The target is a nucleoid-associated protein from Rhizobium meliloti.

Target sequence: MIDRNSRVGISGFFEKFLGVKRRHTETEITSEILDSTLKTVQQHQLELPPEITSRVKPRLLEIAEKRGSFEAEEFLSDFFGAHGGVEVKATFYKELERREIAGEAFNYDLDALPAGGPRKYVTNEGIRLVIPQSALSTFSQTSKDDWTTITIRTRRVTEQ

Starting minibinder sequence: HPTTTIDGDITITIRARGLYETDDDRIEKDLGGEELDPNTIYIIIPFPGFTIYIRMERDENGDWVATIRTEPNPNQ

Backbone model:
């Protein structure tokens, strides 16, 4: 019947127009918490130390394993510590609101936070780096006066 | 066209402003949708007009070796 196709085609419209909310799975929520954290770190990256800006996923995984469940004020304290000032918190809450997960508690799904993947980085100039876990000891980073120096040792360089 | 190879104790140094972790897939898209090798270091350095791609892999002795290529940017 035409009604079934119409309802499938406008399901998202009904949810927004009639105030009906679709429930998020724990996997989706955990991924959205990670994304909210990455955006918050990105926006405040010059005010945050490297142990926060360059270790977002592993740090989030540690918190998720320890707590089991997410609550925003507890998370902000665990993740940002003393660096979680008013502006950092405001950004994080805005990102949660944008994702419609603000003001509620959720159980983490650790499968949404795999530990073993490569780490991906971006600089303000748009330099992109992918560092596999096996290479983290080769990767050296120092930060001074808003500049980051990245040093990588190699045995041979071939230019093509 | 010529390939240049330099052996030795070589340090690649990059100075940049800020550094933050990301989970986006732009690197995979820039590499043509290829799945990333879990044992390879990728570095992409954009410049006006061209982009430098550095790929680093371990050789048979376990030492990191780098391949650098430069590509013109599409649609400047």
């Amino acid at each position: 019947m035409i009604d079934r196709n119409s309802r499938v085609g406008i399901s998202g419209f009904f949810e927004k127009f009639l105030g009906v909310k679709r429930r998020h799975t724990e996997t989706e929520i955990t991924s959205e918490i990670l994304d909210s954290t990455l955006k918050t770190v990105q926006q405040h990256q010059l005010e945050l130390p490297p142990e926060i800006t360059s270790r977002v996923k592993p740090r989030l995984l540690e918190i998720a394993e320890k707590r089991g469940s997410f609550e925003a004020e507890e998370f902000l304290s665990d993740f940002f510590g003393a660096h979680g000032g008013v502006e950092v918190k405001a950004t994080f809450y805005k990102e949660l609101e944008r994702r419609e997960i603000a003001g509620e508690a959720f159980n983490y799904d650790l499968d949404a936070l795999p530990a073993g993947g490569p780490r991906k980085y971006v600089t303000n100039e748009g330099i992109r780096l992918v560092i596999p876990q096996s290479a983290l000891s080769t990767f050296s980073q120092t930060s001074k006066d808003d500049w980051t120096t990245i040093t990588i040792r190699t045995r041979r360089v071939t230019e093509q | 066209h010529p390939t240049t190879t330099i052996d030795g104790d070589i340090t690649i140094t990059i100075r940049a402003r800020g550094l933050y972790e990301t989970d986006d897939d732009r690197i995979e898209k820039d590499l043509g949708g290829e799945e990333l090798d879990p044992n390879t270091i990728y570095i992409i350095i954009p410049f006006p007009g061209f982009t430098i791609y550095i790929r680093m892999e371990r050789d048979e002795n376990g030492d990191w070796v780098a391949t650098i290529r430069t590509e013109p940017n599409p649609n400047q």

Every structure and binding outcome here is a prediction drawn from a modeled interface, not a measurement.

## Mutant 1: position 13

Changing T to I at position 13 of the binder is predicted to be tolerated, ranking about level with the starting design, our first reference. The threonine sits in strand 2 and only grazes target T149, I150 and T151. Isoleucine also stays at the margin, so its extra hydrophobic surface probably has little to bury against.

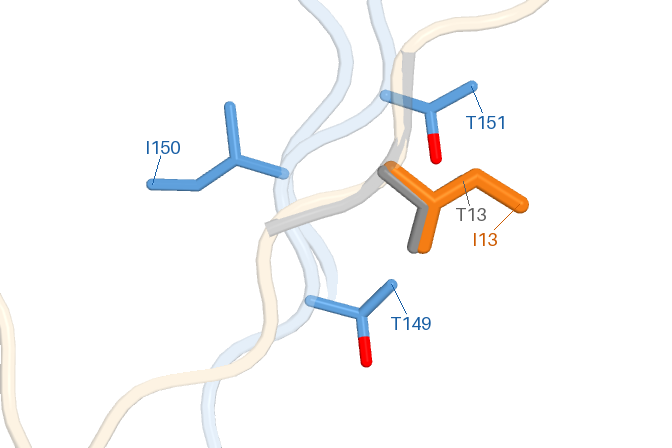
T to I at position 13, with the old side chain in gray, the new one in orange, and target T149, I150 and T151 in blue. Here and below, any dashes link polar atoms that lie close in one sampled model; the text goes by what most predictions agree on, which may be fewer bonds.

## Mutant 2: positions 41, 43 and 59

Together, I to V at position 41, I to D at position 43 and D to E at position 59 are predicted to destabilize the complex severely. In the reference's strand 3, I41 rests against target P132 and A135, and I43 against target L129. Neither replacement keeps a steady contact, and nearby binder I45 loses target I127. A new salt bridge from E59, in strand 4, to target R156 does not compensate.

Burying a carboxylate among hydrophobic groups strips it of water, which makes D43 a plausible cause, although the changes are not tested separately.

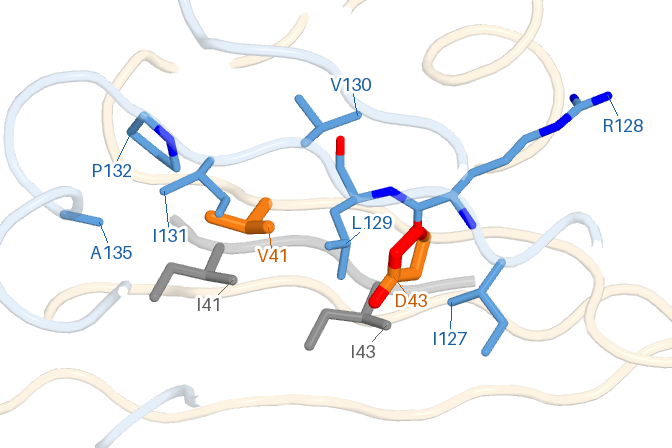
I to V at position 41 and I to D at position 43, with target L129, P132 and A135.

## Mutant 3: positions 7, 8 and 24

This mutant combines D to Q at position 7, G to N at position 8 and D to A at position 24, and the predicted effect is neutral. Strand 1 loses the D7 salt bridge to target R156, and the following loop loses the G8 backbone hydrogen bond to target R155. In another loop, A24 touches target K120 without the former hydrogen bond. New contacts elsewhere, including binder I43 with target I152, may offset these losses.

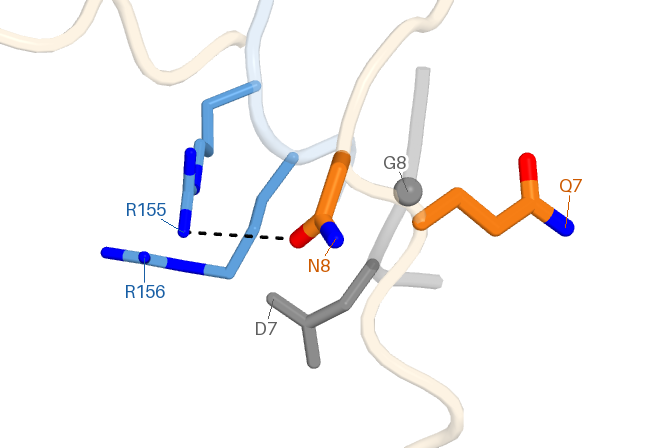
D to Q at position 7 and G to N at position 8, with target R155 and R156.

## Mutant 4: positions 7, 10 and 39

With D to F at position 7, I to L at position 10 and N to F at position 39, the design ranks about the same. F7 lies against target R156, so contact between ring and arginine may stand in for the salt bridge. In strand 2, L10 keeps isoleucine's contacts with target T154, R156 and V157. Loop position 39 only brushes target P132 and S134 with either side chain.

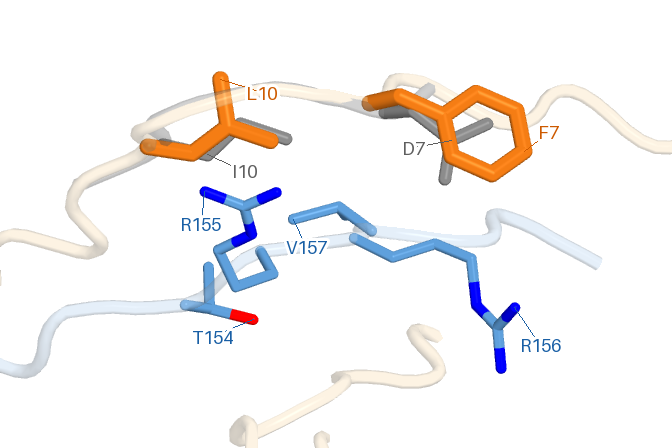
D to F at position 7 and I to L at position 10, with target T154 through V157.

## Mutant 5: position 65

V to D at position 65 is computed to be neutral. This strand 5 residue lies against target R156 before and after. An aspartate beside an arginine might be expected to form a salt bridge, but none appears between them. Proximity alone does not guarantee that charges pair.

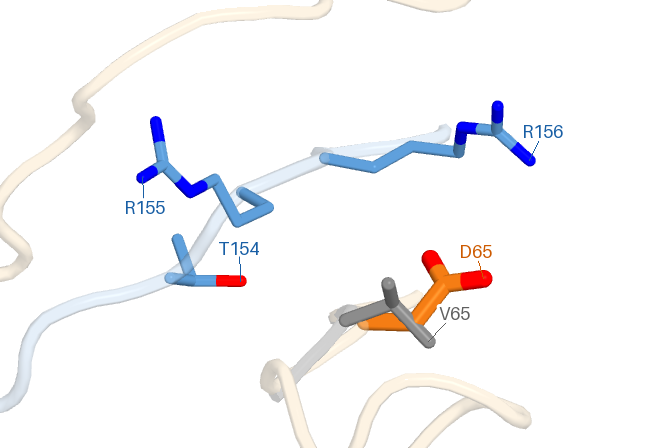
V to D at position 65, with target T154, R155 and R156.

## Mutant 6: position 65

V to T at position 65 is predicted to be tolerated, with no gain. Threonine has valine's branched shape, with a hydroxyl replacing a methyl, and keeps the contact with target R156. The position seems fairly indifferent to polarity.

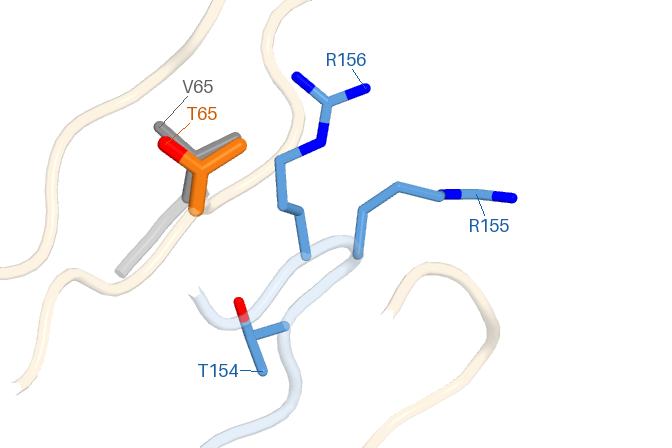
V to T at position 65, with target T154, R155 and R156.

## Mutant 7: positions 36, 56 and 65

The changes L to V at position 36, M to F at position 56 and V to F at position 65 leave the ranking essentially unchanged. Loop residue V36 still meets target V130. In strand 4, F56 keeps target I152 and adds T154, while F65 reaches target R155 as well as R156. The larger rings touch more of the target without improving predicted binding.

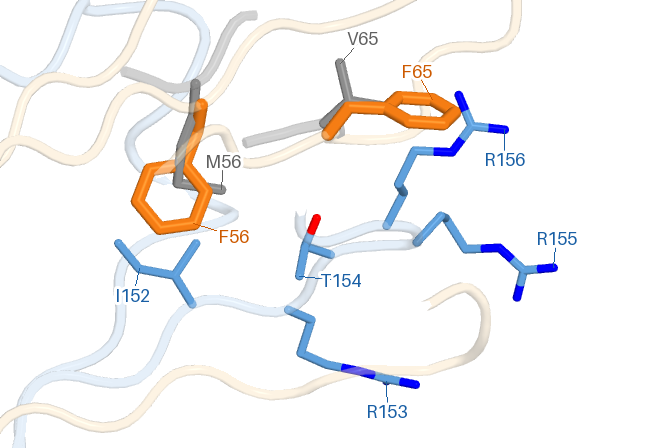
M to F at position 56 and V to F at position 65, with target I152 through R156.

## Mutant 8: positions 5, 17 and 65

The predicted effect of T to D at position 5, R to G at position 17 and V to D at position 65 is neutral. In strand 1, D5 gains a salt bridge to target R156 and retains the hydrogen bond to target T158. D65 stays against that same arginine. Glycine removes the R17 side chain's contacts with target E125 and W147, but backbone hydrogen bonds to target N124 and E125 persist and may be what matters at this loop position.

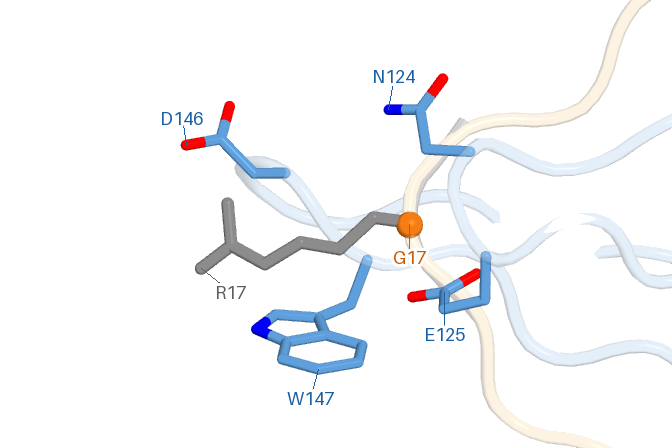
R to G at position 17, with target N124, E125, D146 and W147.

## Mutant 9: positions 15, 43 and 45

Combining R to S at position 15, I to V at position 43 and I to T at position 45 is computed to be neutral. In strand 2, S15 trades contact with target W147 for a hydrogen bond to target T149. T45 lets go of target I127, while V43 still meets target L129. Set beside mutant 2, this suggests that position 43 can shrink a little if it remains hydrophobic.

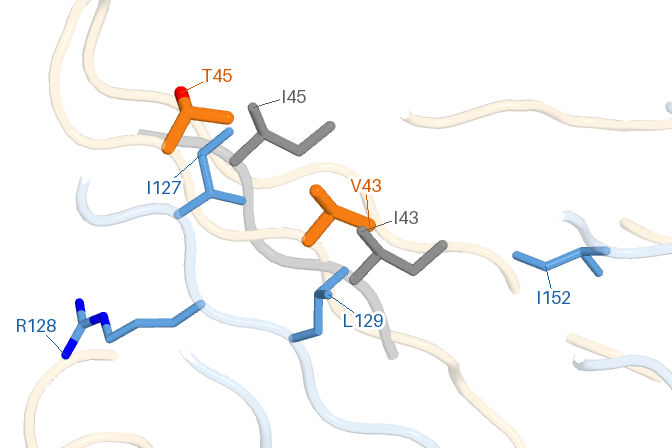
I to V at position 43 and I to T at position 45, with target I127, L129 and I152.

## Mutant 10: position 18

G to N at position 18 ranks level with the reference. The loop glycine only skims the target, whereas asparagine contacts target L46 and N124 and makes a backbone hydrogen bond with target D146. The contacts do not explain why no predicted gain follows.

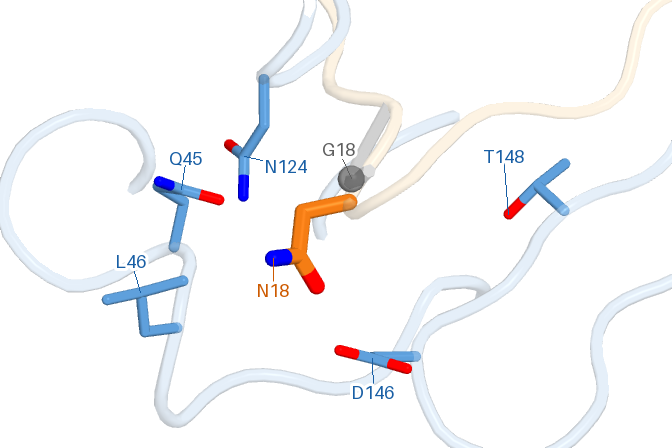
G to N at position 18, with target L46, N124 and D146.

## Mutant 11: positions 7, 23 and 45

D to E at position 7, D to E at position 23 and I to V at position 45 are together predicted to be tolerated, without benefit. E7 preserves the salt bridge to target R156, and V45 still touches target I127. Loop residue D23 sits near the like charge of target D35, while the longer E23 pairs with target K57. That looks helpful, but binder D24 loses its hydrogen bond to target K120, perhaps cancelling the gain.

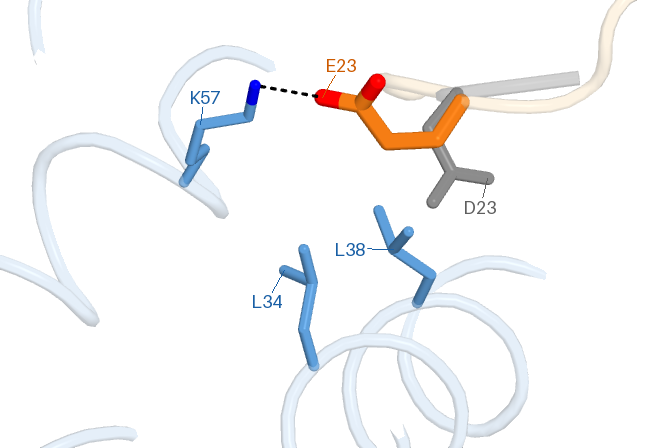
D to E at position 23, with target L34, L38 and K57.

## Mutant 12: position 21

E to M at position 21 is predicted to stabilize the complex, and this mutant becomes the reference. The loop glutamate lies among target L38, S54, V56 and Y121 and hydrogen bonds to the backbone of target V56 and K57. Methionine gives up those bonds and the L38 contact, but now fits against target K57, P58 and R119. The backbone pairing with target T53 survives.

A flexible, uncharged side chain probably suits this site because it can settle against the tyrosine ring and the hydrocarbon stems of lysine and arginine without the cost of dehydrating a charge. Shifts elsewhere, including a new salt bridge from binder D24 to target R128, may contribute.

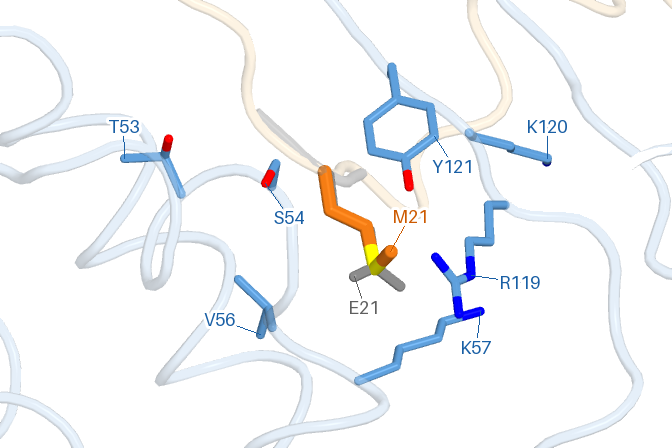
E to M at position 21, with target T53, S54, V56, K57, R119 and Y121.

## Mutant 13: positions 5, 46 and 65

Adding T to R at position 5, P to L at position 46 and V to I at position 65 is computed to be unfavorable. R5 brings a positive charge close to target R156 and loses threonine's hydrogen bond to target T158. In strand 3, P46 rests on target G126 and I127, while leucine hardly reaches G126. I65 keeps its contact with target R156. Since position 65 accepts varied residues, charge repulsion and the loss of proline's fit are the likelier explanations.

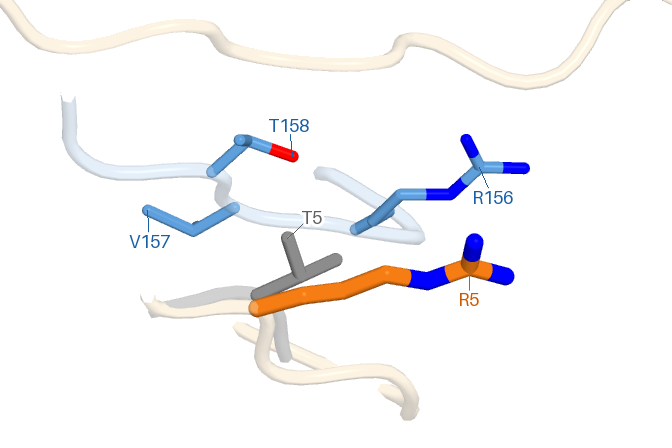
T to R at position 5, with target R156, V157 and T158.

## Mutant 14: positions 10, 26 and 65

The combination of I to L at position 10, R to Q at position 26 and V to D at position 65 is predicted to be advantageous, and all three join M21 in the reference. L10 and D65 keep their predecessors' contacts around target R156. In the binder's helix, R26 lies against target R128, positive beside positive, and glutamine keeps the contact without the charge. Nearby, binder D25 gains a salt bridge to target K120, and I27 reaches target L129.

Relief of repulsion is a reasonable inference, since L10 and D65 appear in earlier neutral mutants. Those lack M21, however, and Q26 is never tested alone, so the credit belongs to the set.

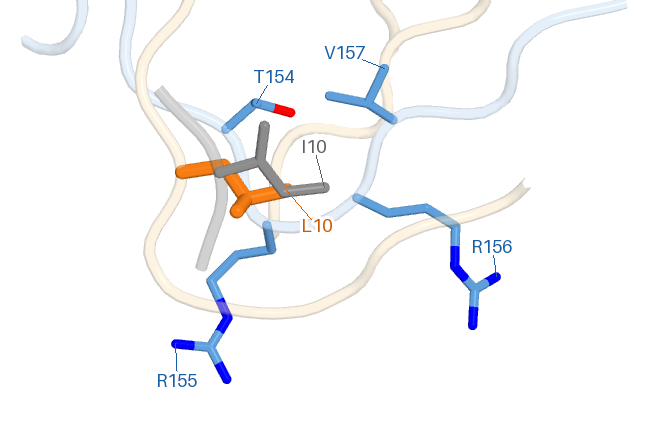
I to L at position 10, with target T154 through V157.

## Mutant 15: positions 44, 66 and 68

For I to M at position 44, A to I at position 66 and I to V at position 68, the predicted effect is negative. In strand 3, M44 keeps its backbone pairing with target R128 and also leans against it. In strand 5, A66 and I68 touch target V157 and between them pair with the backbone of target R156, T158 and Q160. Their replacements make no lasting contact, and binder T4 and T5 lose interactions too. A bulky residue at 66 may pry the strands apart, or a shorter one at 68 may anchor them poorly.

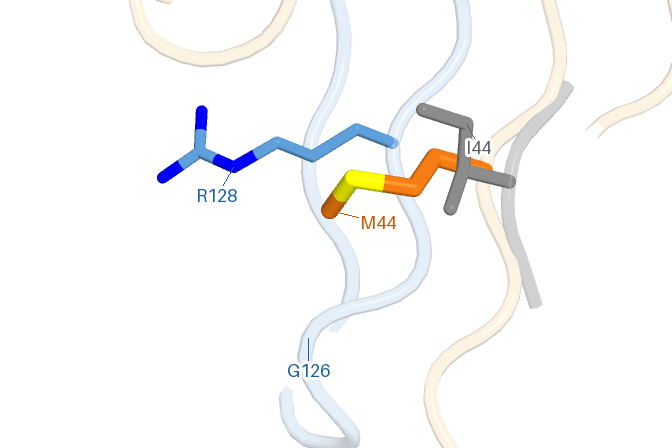
I to M at position 44, with target G126 and R128.

## Mutant 16: position 28

E to V at position 28 ranks about the same as the reference. This helix residue loses its salt bridge to target K120, and valine finds no steady partner. The bridge may be dispensable because binder D25 also pairs with that lysine.

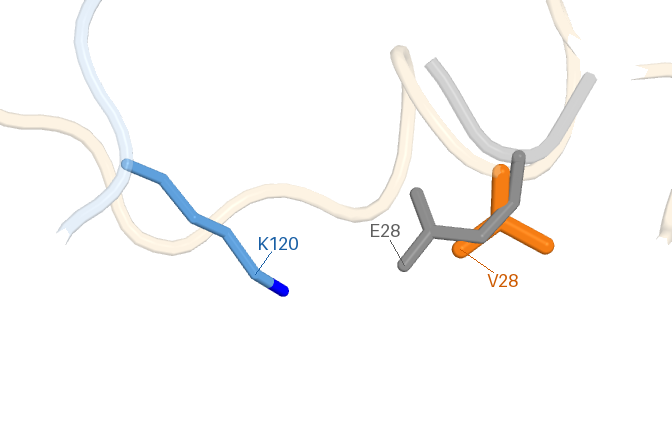
E to V at position 28, with target K120.

## Mutant 17: positions 13, 27 and 67

T to I at position 13, I to F at position 27 and T to I at position 67 are jointly computed to be neutral. Position 13 remains peripheral, F27 in the helix covers target R128, L129 and V130 just as isoleucine does, and I67 in strand 5 still meets target Q160. The more hydrophobic or larger side chains find no new partners, which may explain the result.

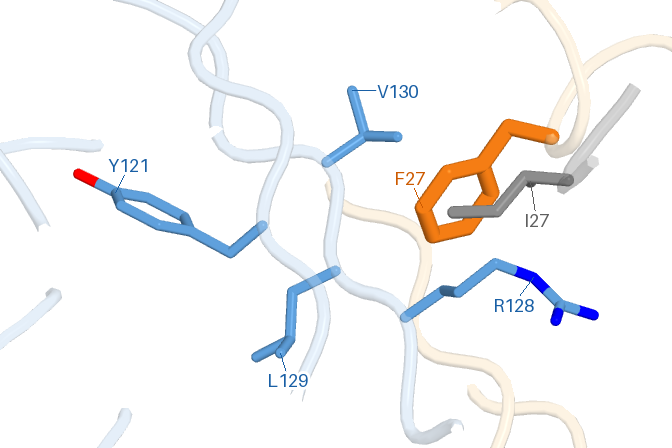
I to F at position 27, with target Y121, R128, L129 and V130.

## What the predictions favor

The best design is mutant 14, which carries I to L at position 10, E to M at position 21, R to Q at position 26 and V to D at position 65.

Final sequence: HPTTTIDGDLTITIRARGLYMTDDDQIEKDLGGEELDPNTIYIIIPFPGFTIYIRMERDENGDWDATIRTEPNPNQ

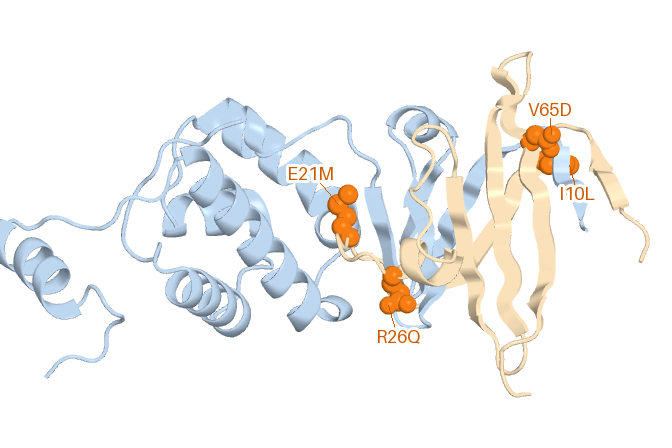
The final complex, with the target in pale blue, the binder in pale orange and side chains that differ from the start as orange spheres.

The modeled interface rests on backbone pairing. Binder strands 1, 2 and 5 run along target residues 148 to 160, strand 3 pairs with target R128 and V130, and loop residues 17 to 22 pair with target T53, K120, V122 and N124. The predictions favor side chains that preserve this arrangement, notably a small alanine at binder position 66 together with isoleucine at 68.

They also favor hydrophobic residues at binder positions 41 and 43, facing target P132, A135 and L129. Methionine at 21 is the one change that improves predicted binding on its own. Uncharged glutamine at 26, beside target R128, is favored in company with L10 and D65. Binder positions 7, 13, 18, 28 and 65 accept the substitutions tried.

The features to avoid, inferred from combined changes, are an acidic residue at binder position 43, extra bulk at 66, loss of the proline contact at 46, and positive charges facing target R128 or R156.